The target is the PTS EIIA type-2 domain-containing protein: MLGTWLSDATITLQESVETWQQALEICGKPLLDAGVITPEYITAIVQQHQKLGPYYVLAPGLAMPHARPEEGAKGLGLSLLKLQRGVSFGADEFDPVDIIIMLAAPDKHSHIEMISALAELFSSDVDMEKLHQAKNLEDIKKIIDRF

The starting nanobody, numbered sequentially along its chain, is: QVQLQESGGGLVQAGGSLRLSCAASGRILRYLDMGWYRQAPGKEREFVATISPRGSTEYADSVKGRFTISRDNAKNTVYLQMNSLKPEDTAVYYCAAEMVLRYSDESDYLRFYAYWGQGTQVTVSS

The predicted pose of the binder on its target:
């Protein structure tokens, strides 16, 4: 199920980044390349973060960047960026963030299956710990294939 | 799937207190909004309280100042402390878990998905 939206093309591993803005740019690129989002979508996330703080940091080490559909979501998609060394998002006790999953949905109905699969992953202590410890694409795909 | 189990319901006199618990499978408290809803006989299910992954809370007007929602991530449990109970609080209380996309911590922009418990009966006698 998650493998529908997360594959070799939409999973990126990197040692580190300098800033949370760079993490968003890197994480967003697969969705941009696929036409799932426009550049405006990433700009909207950055602007809202600067104005309101890191509203999309859900838990220690985990961010799910998103904006409103009308701000540039052309289709349904996910992109995962795994950092070996996490980066600060200004999220206090939730920093550093090493798992970034950008979400795009063109409306409020087409994403139900995708969101359900994410909720199942997030509810698994074992799989989330494995994801934080993942070293390569194969580690991540094994976890994703369970959902 | 995510499973939710409520407990702590029962019969209590008006003015009394009860504490409801909702035990969840997995670590859904870290990632999902958790909430309490209630349904009295012949009525639609209504919102009571929610708590976000970051700890922000919201309450229905009818329970503000009397009810407190809280969570314990170590026990993967959400609580509803109900004080100054009234006969109109009589209902089946349901625990729920939802993924919510937010533009900020204080506002949700969409609610997408919910898991529901089986409910626990609260009866407040006069």

All structures and outcomes here come from computed predictions rather than from measurements.

## Design 1: F112V

The binder's Phe112, in CDR3, rests against the target's helical His111 and Ile115. If we introduce F112V, does predicted binding go down?

No, it goes up. Valine keeps both contacts, which suggests that a compact branched side chain fits this helix face more comfortably than a ring. This design becomes the parent, the one on which further mutations are made.

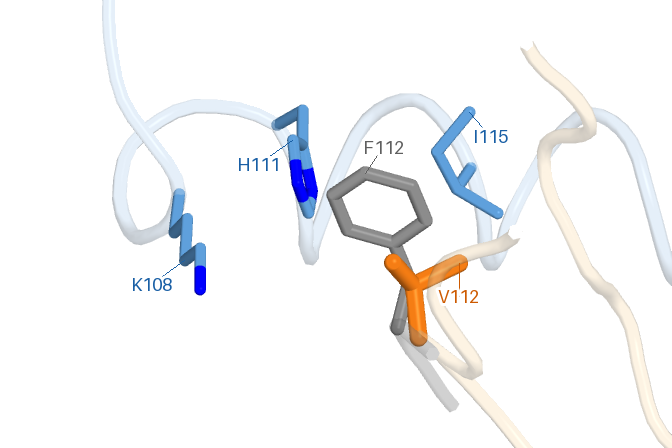
F112V near target Lys108, His111 and Ile115, with the old side chain gray, the new one orange and target residues blue. Throughout, dashed lines are the polar contacts of just the one model drawn; only those that persist from model to model count as bonds in the text.

## Design 2: R54M

In CDR2, Arg54 leans on the target's loop residue Phe94. How would you characterise the predicted effect of R54M?

Modelled binding is impaired, so the parent stays. Methionine gives up the positive charge but still touches Phe94, and the contacts do not explain the loss.

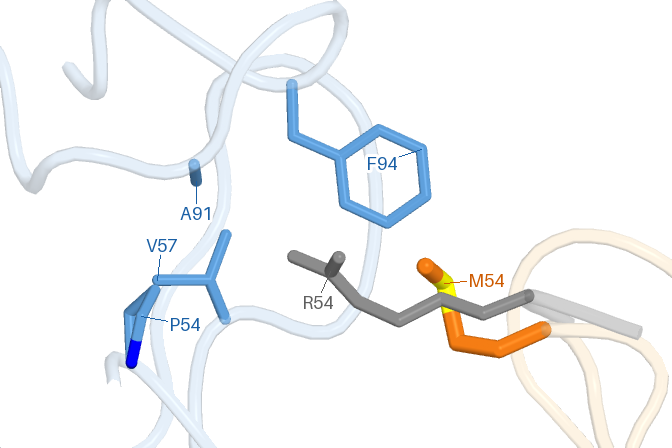
R54M beside target Pro54, Val57, Ala91 and Phe94.

## Design 3: V100W

Val100 lies in CDR3 without a lasting target contact. Would you expect V100W to loosen the binder's hold?

No, the predicted hold is about the same, and the mutation is not kept. Tryptophan finds no partner either, so its large ring probably adds nothing to the interface.

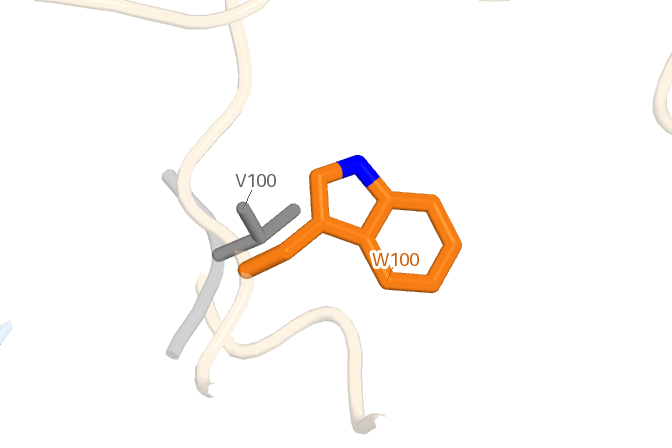
V100W, with no target residue close enough to draw.

## Design 4: D105Y and L110E

In CDR3, Asp105 grazes the target's Leu52, while Leu110 only brushes its Lys108 and His111. If D105Y and L110E were made, would predicted binding suffer?

No, it would improve, and both mutations carry forward. Tyr105 lies against target Gly53, Pro54 and Tyr55, and Glu110 meets target Lys108 and hydrogen-bonds to His111. The binder's Tyr103 also gains a backbone hydrogen bond to target Gln48. A broad aromatic surface and an acid near a lysine are both plausible benefits, but their shares cannot be separated.

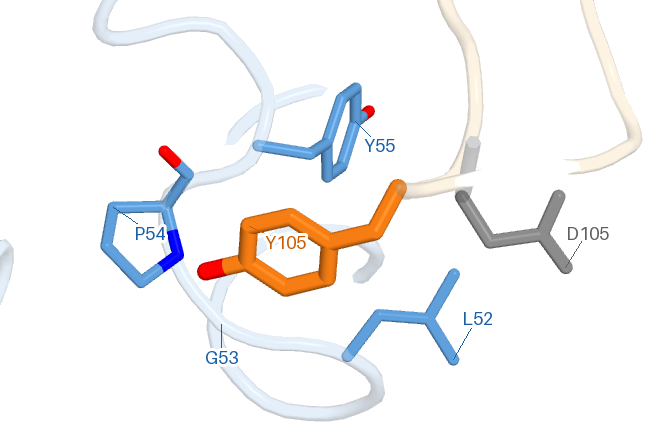
D105Y beside target Leu52, Gly53, Pro54 and Tyr55.

## Design 5: Y31R

Tyr31 of CDR1 sits among the target's Ala59, Leu62, Phe122 and Met128. Following Y31R, how does the design compare with the parent?

It is predicted to bind better and becomes the parent. Arginine loses Leu62 but keeps the other contacts, adding a hydrogen bond to the Phe122 backbone and a salt bridge with target Asp125. Its long stem probably serves the nonpolar patch while its charged tip satisfies the polar rim.

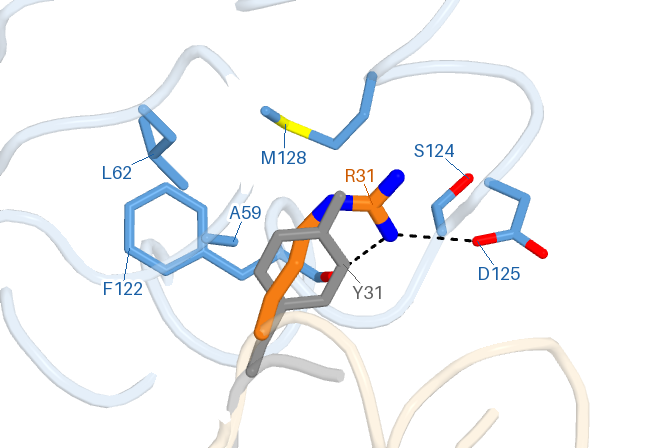
Y31R among target Ala59, Leu62, Phe122, Asp125 and Met128.

## Design 6: S104G

Ser104 of CDR3 just reaches the target's Leu52. Is predicted binding gained or reduced with S104G?

Neither, it is essentially unchanged, and the parent stays. Glycine skims target Leu52 and Tyr55, and binder Arg27 picks up target Ser124. The serine hydroxyl appears to contribute little.

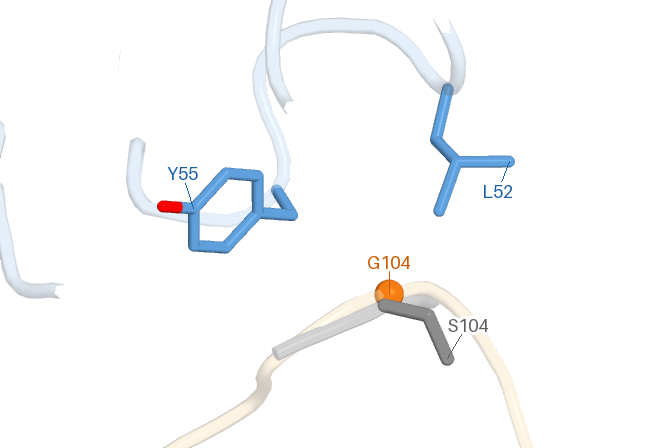
S104G near target Leu52 and Tyr55.

## Design 7: M99I, S104G and E106P

In CDR3, Met99 nestles against the target's Met64, Ile115, Ala119 and Phe122. Ser104 grazes target Leu52, and Glu106 has no stable partner. If we introduce M99I, S104G and E106P, does predicted binding drop?

No, it rises, and all three are kept. Ile99 trades Met64 for target Leu118, Gly104 brushes target Gln48 and Leu52, and Pro106 stays unengaged. Isoleucine may suit the nonpolar helix face, and proline may stiffen the loop, though neither is tested alone.

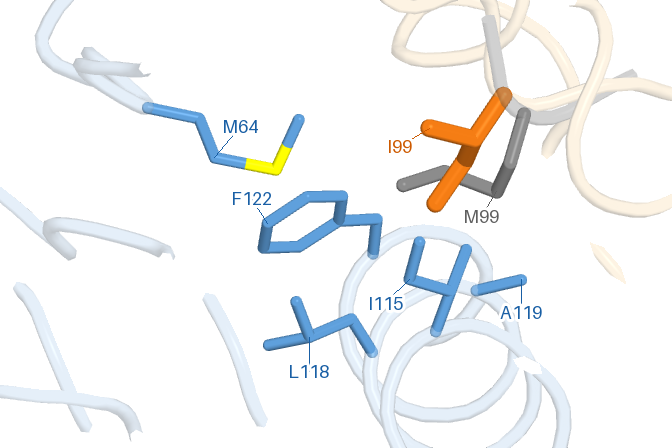
M99I among target Met64, Ile115, Leu118, Ala119 and Phe122.

## Design 8: R54G, E58D and A114H

The binder's Arg54 now touches target Phe94, hydrogen-bonds to the Ala91 backbone and forms a salt bridge with Asp92. Glu58 in CDR2 and Ala114 in CDR3 lack steady partners. What would you predict for R54G, E58D and A114H together?

Computed binding weakens, and the parent stays. None of the new residues holds on to the target, and the binder shifts. Its Arg27 leaves target Glu120 and Ser123 for Asp125, and its Val2 replaces Ile28 in hydrogen-bonding to the Ser123 backbone. The disturbed CDR1 may account for the loss, but no single mutation can be blamed.

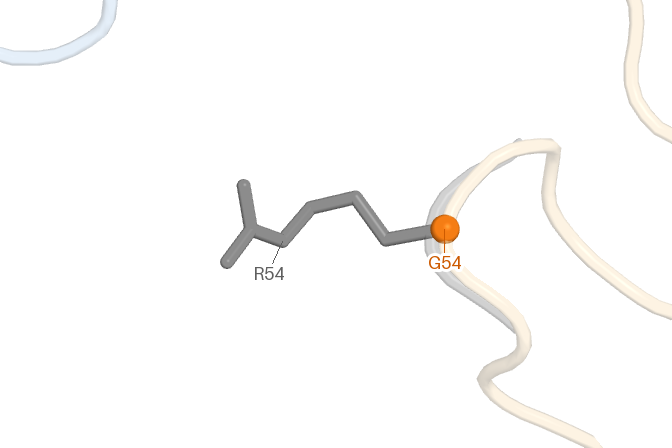
R54G, with the old binder laid onto the new pose and no target residue close enough to draw.

## Design 9: I99L and Y115P

The binder's Ile99 touches target Ile115, Leu118, Ala119 and Phe122. Its Tyr115, also in CDR3, lies on target Ala119 and Glu120, hydrogen-bonding to the latter's side chain and backbone. Would you expect I99L and Y115P to loosen the hold?

Yes, the predicted hold loosens, and both are dropped. Leu99 keeps isoleucine's partners and adds target Met64, whereas Pro115 loses touch with the target. That makes proline, which also constrains the backbone, the likelier cause.

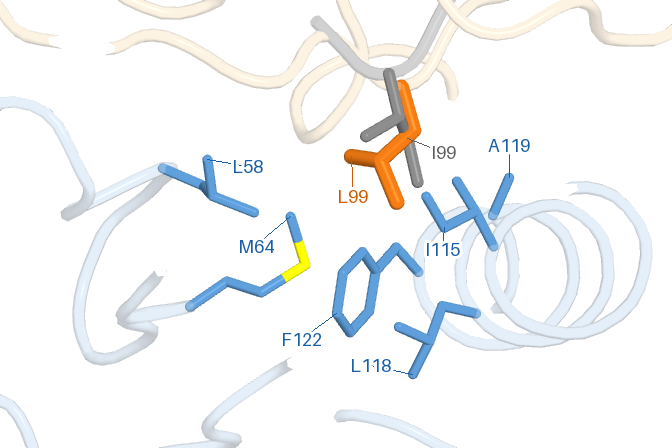
I99L among target Leu58, Met64, Ile115, Leu118, Ala119 and Phe122.

## Design 10: A114H

The binder's Ala114 has no consistent target contact. If A114H were made alone, would predicted binding suffer?

No, it would hold steady, so the parent stays. Histidine finds no partner here. Binder Glu110 loses its hydrogen bond to target His111, and binder Tyr115 loses its Ala119 contact and its bond to the Glu120 side chain, apparently at little net cost.

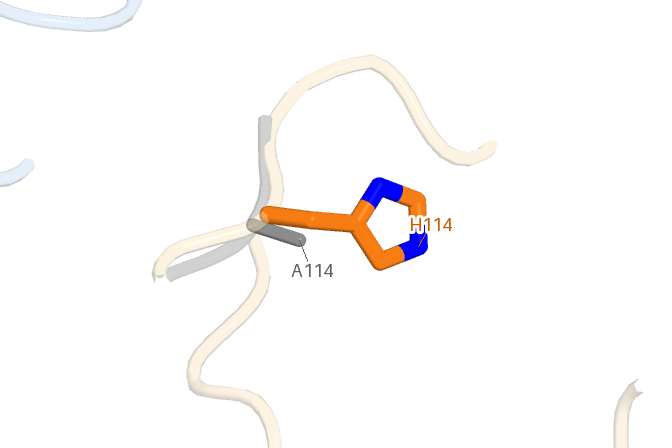
A114H, with no target residue near enough to show.

## Design 11: R54G, E98G, Y113D and A114H

The binder's Arg54 engages target Ala91, Asp92 and Phe94. In CDR3, Tyr113 touches target Ala119 and hydrogen-bonds to Ser116, while Glu98 and Ala114 have no stable partners. Following R54G, E98G, Y113D and A114H, how does the design compare with the parent?

It is predicted to bind better, and all four carry forward. Gly54 only skims Phe94, and Gly98 and Asp113 are unengaged. His114, however, now lies against target Ser116, Ala119 and Glu120, hydrogen-bonding to the serine and glutamate.

Nearby, binder Ile99 gains target Met64, Leu101 gains target Ile115, and Val112 loses target His111. Binder Tyr115 leaves Ala119 and bonds to target Ser123. Since A114H alone is neutral, the accompanying mutations may rearrange CDR3 so that histidine can reach the helix.

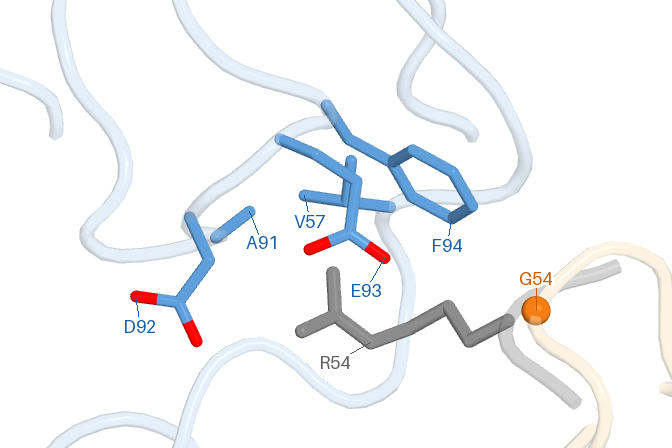
R54G near target Val57, Ala91, Asp92, Glu93 and Phe94.

## Design 12: G54R, L101G and Y115F

The binder's Gly54 skims target Phe94, its Leu101 bridges target His66 and Ile115, and its Tyr115 hydrogen-bonds to target Ser123. Is predicted binding gained or reduced with G54R, L101G and Y115F?

It is reduced, and the parent stays. Arg54 engages target Ala91, Glu93 and Phe94, and Phe115 rests on target Ala119 and Glu120 without a hydrogen bond. Gly101 loses both partners. The pose shifts, breaking the backbone hydrogen bonds from binder Arg102 and Tyr103 to target His66 and Gln48. Losing the leucine may unseat CDR3, though the other mutations could contribute.

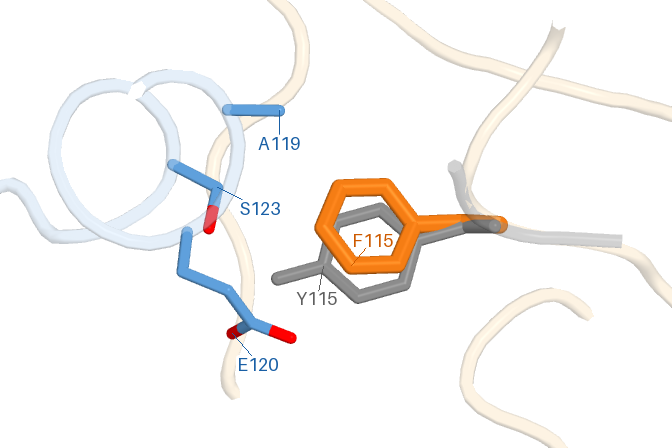
Y115F beside target Ala119, Glu120 and Ser123.

## Design 13: R31Y, L32F, G54R and G104S

In CDR1, Arg31 bonds to the target's Asp125 and Phe122 backbone, and Leu32 touches target Ala119. Binder Gly54 grazes target Phe94, and Gly104 grazes target Gln48, Leu52 and Tyr55. If we introduce R31Y, L32F, G54R and G104S, does predicted binding go down?

Yes, it drops, and none is kept. On the target, Phe32 adds Phe122 and Ser123, Arg54 bonds to the Ala91 backbone, and Ser104 bonds to Arg68. Tyr31 regains target Leu62 but forfeits arginine's polar bonds. Given design 5, that loss probably outweighs the added contacts.

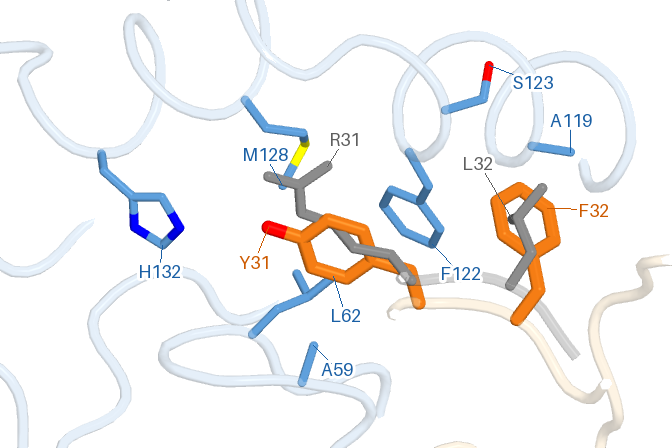
R31Y and L32F near target Ala59, Leu62, Ala119, Phe122, Ser123 and Met128.

## Design 14: D108Q

Asp108 in CDR3 forms a salt bridge with the target's loop residue Arg68. How would you describe the predicted effect of D108Q?

Modelled binding is about unchanged, and the parent stays. Glutamine hydrogen-bonds to Arg68 instead, while binder Tyr103 switches its backbone bond from target Gln48 to His66. A neutral polar partner seems adequate here, perhaps helped by such adjustments.

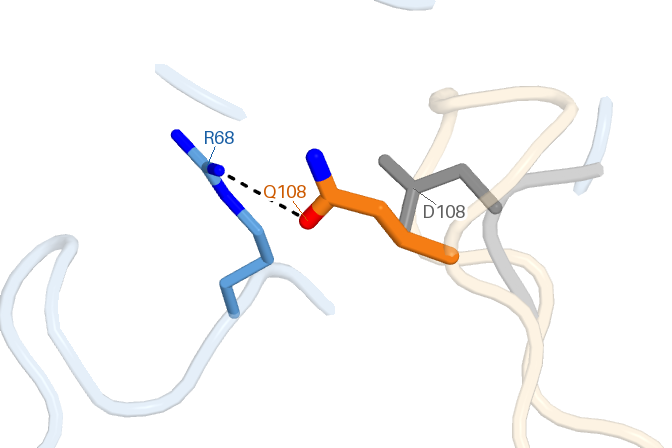
D108Q beside target Arg68.

## Design 15: D108N

The parent's Asp108 still pairs with target Arg68. Would you expect D108N, a shorter amide, to loosen the hold?

No, the predicted hold is much the same, and aspartate remains. Asparagine leaves Arg68 and hydrogen-bonds to the target's Lys108. Together, the two amides suggest that this salt bridge is dispensable.

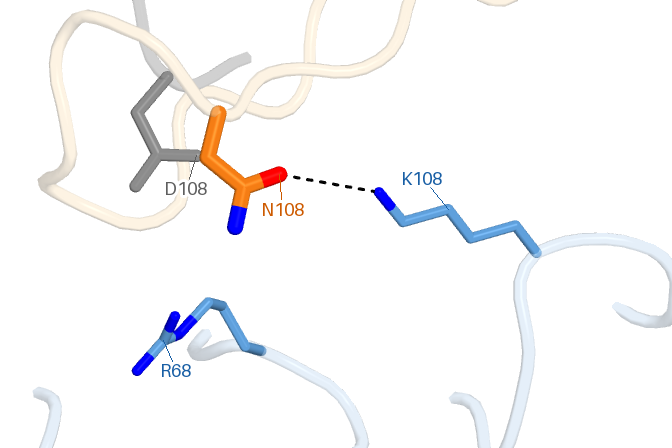
D108N near target Arg68 and Lys108.

## Design 16: R31I

The binder's Arg31 lies against target Ala59, Phe122 and Met128, bonding to the Phe122 backbone and Asp125. If R31I were made, would predicted binding suffer?

Yes, it would, so arginine stays. Isoleucine covers the same nonpolar patch plus target Leu62, but its side chain makes no polar bonds. Binder Ile28 also loses its backbone bond to target Ser123, and binder Pro53 leaves target Leu58. As with tyrosine, nonpolar contact seems unable to replace the charged tip.

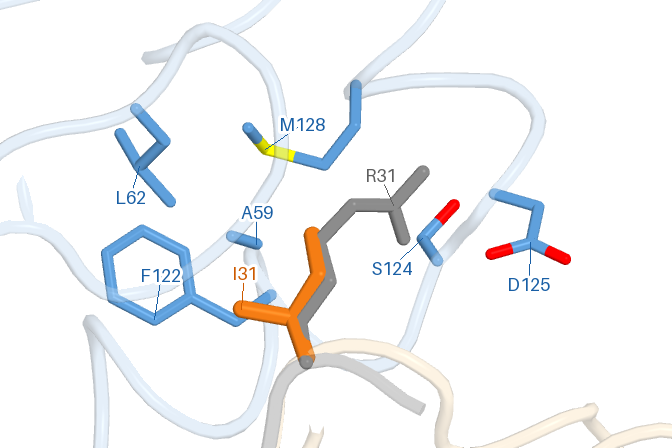
R31I among target Ala59, Leu62, Phe122, Asp125 and Met128.

## Design 17: L32E, P53A, L101H and H114V

The binder's Leu32 touches target Ala119, its CDR2 Pro53 touches target Leu58, and its Leu101 meets target His66 and Ile115. Its His114 bonds to target Ser116 and Glu120. Following L32E, P53A, L101H and H114V, how does the design compare with the parent?

It is predicted to bind far worse and is discarded. No reliable bound arrangement emerges, so new contacts cannot be read. Putting polar groups against nonpolar surface while removing histidine's hydrogen bonds plausibly undermines several anchors at once.

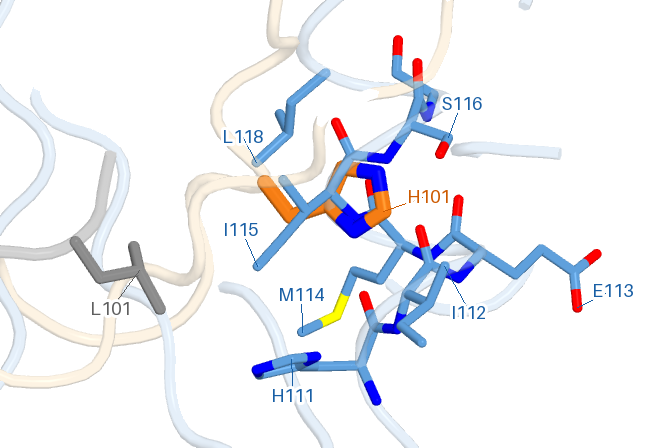
L101H, with the variant laid onto the parent's pose, beside target residues His111 through Leu118.

## Design 18: L32F and Y105D

The binder's Leu32 rests on target Ala119, and its Tyr105 on target Leu52. Is predicted binding gained or reduced with L32F and Y105D?

Neither, it stays about level, and the parent is retained. Phe32 extends to target Phe122 and Ser123, while Asp105 only brushes target Arg68. Binder Tyr103 moves its backbone bond from target Gln48 to Arg68. A gain may offset a loss, or both mutations may matter little.

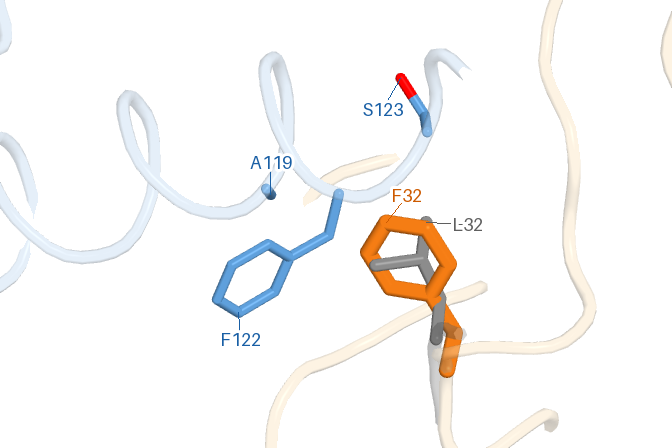
L32F beside target Ala119, Phe122 and Ser123.

## What the predictions favor

Design 11 is the best overall, with far better predicted binding than the start. It carries Y31R, R54G, E98G, M99I, S104G, D105Y, E106P, L110E, F112V, Y113D and A114H.

Its sequence is: QVQLQESGGGLVQAGGSLRLSCAASGRILRRLDMGWYRQAPGKEREFVATISPGGSTEYADSVKGRFTISRDNAKNTVYLQMNSLKPEDTAVYYCAAGIVLRYGYPSDYERVDHYWGQGTQVTVSS

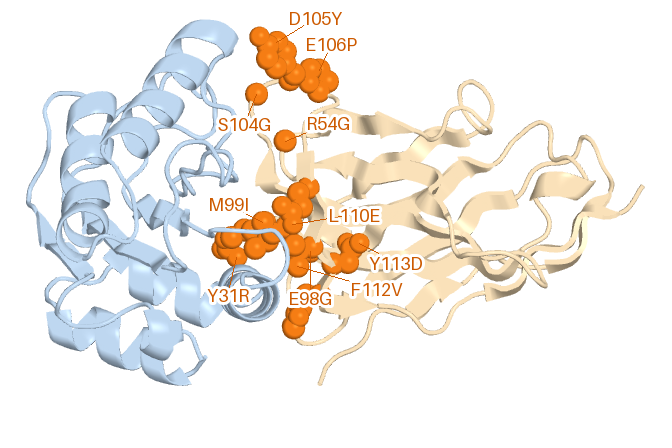
The final complex, with the target pale blue, the binder pale orange and side chains that differ from the start as orange spheres.

CDR1 and CDR3 carry the modelled interface, chiefly along the target's helical surface from His111 to Asp125 and its loop around His66. The clearest preferences, each tested alone, are for arginine at binder position 31, where it reaches both target Phe122 and Asp125, and for valine over phenylalanine at 112.

Less directly, the predictions favor nonpolar side chains at binder positions 32, 99 and 101, facing the patch around target Ile115 and Ala119. Around these they favor hydrogen-bonding residues on the binder: Glu110, Tyr115 and, where its neighbours let it reach the helix, His114. Backbone bonds from binder Ile28 and Arg102 appear worth preserving, while positions 100, 104 and 108 tolerate the single mutations tried.

The predictions disfavor tyrosine or isoleucine at binder position 31 and methionine at 54. They also disfavor combinations that put proline at 115, strip the side chain from 101, or bring polar groups into the nonpolar contacts at 32 and 101.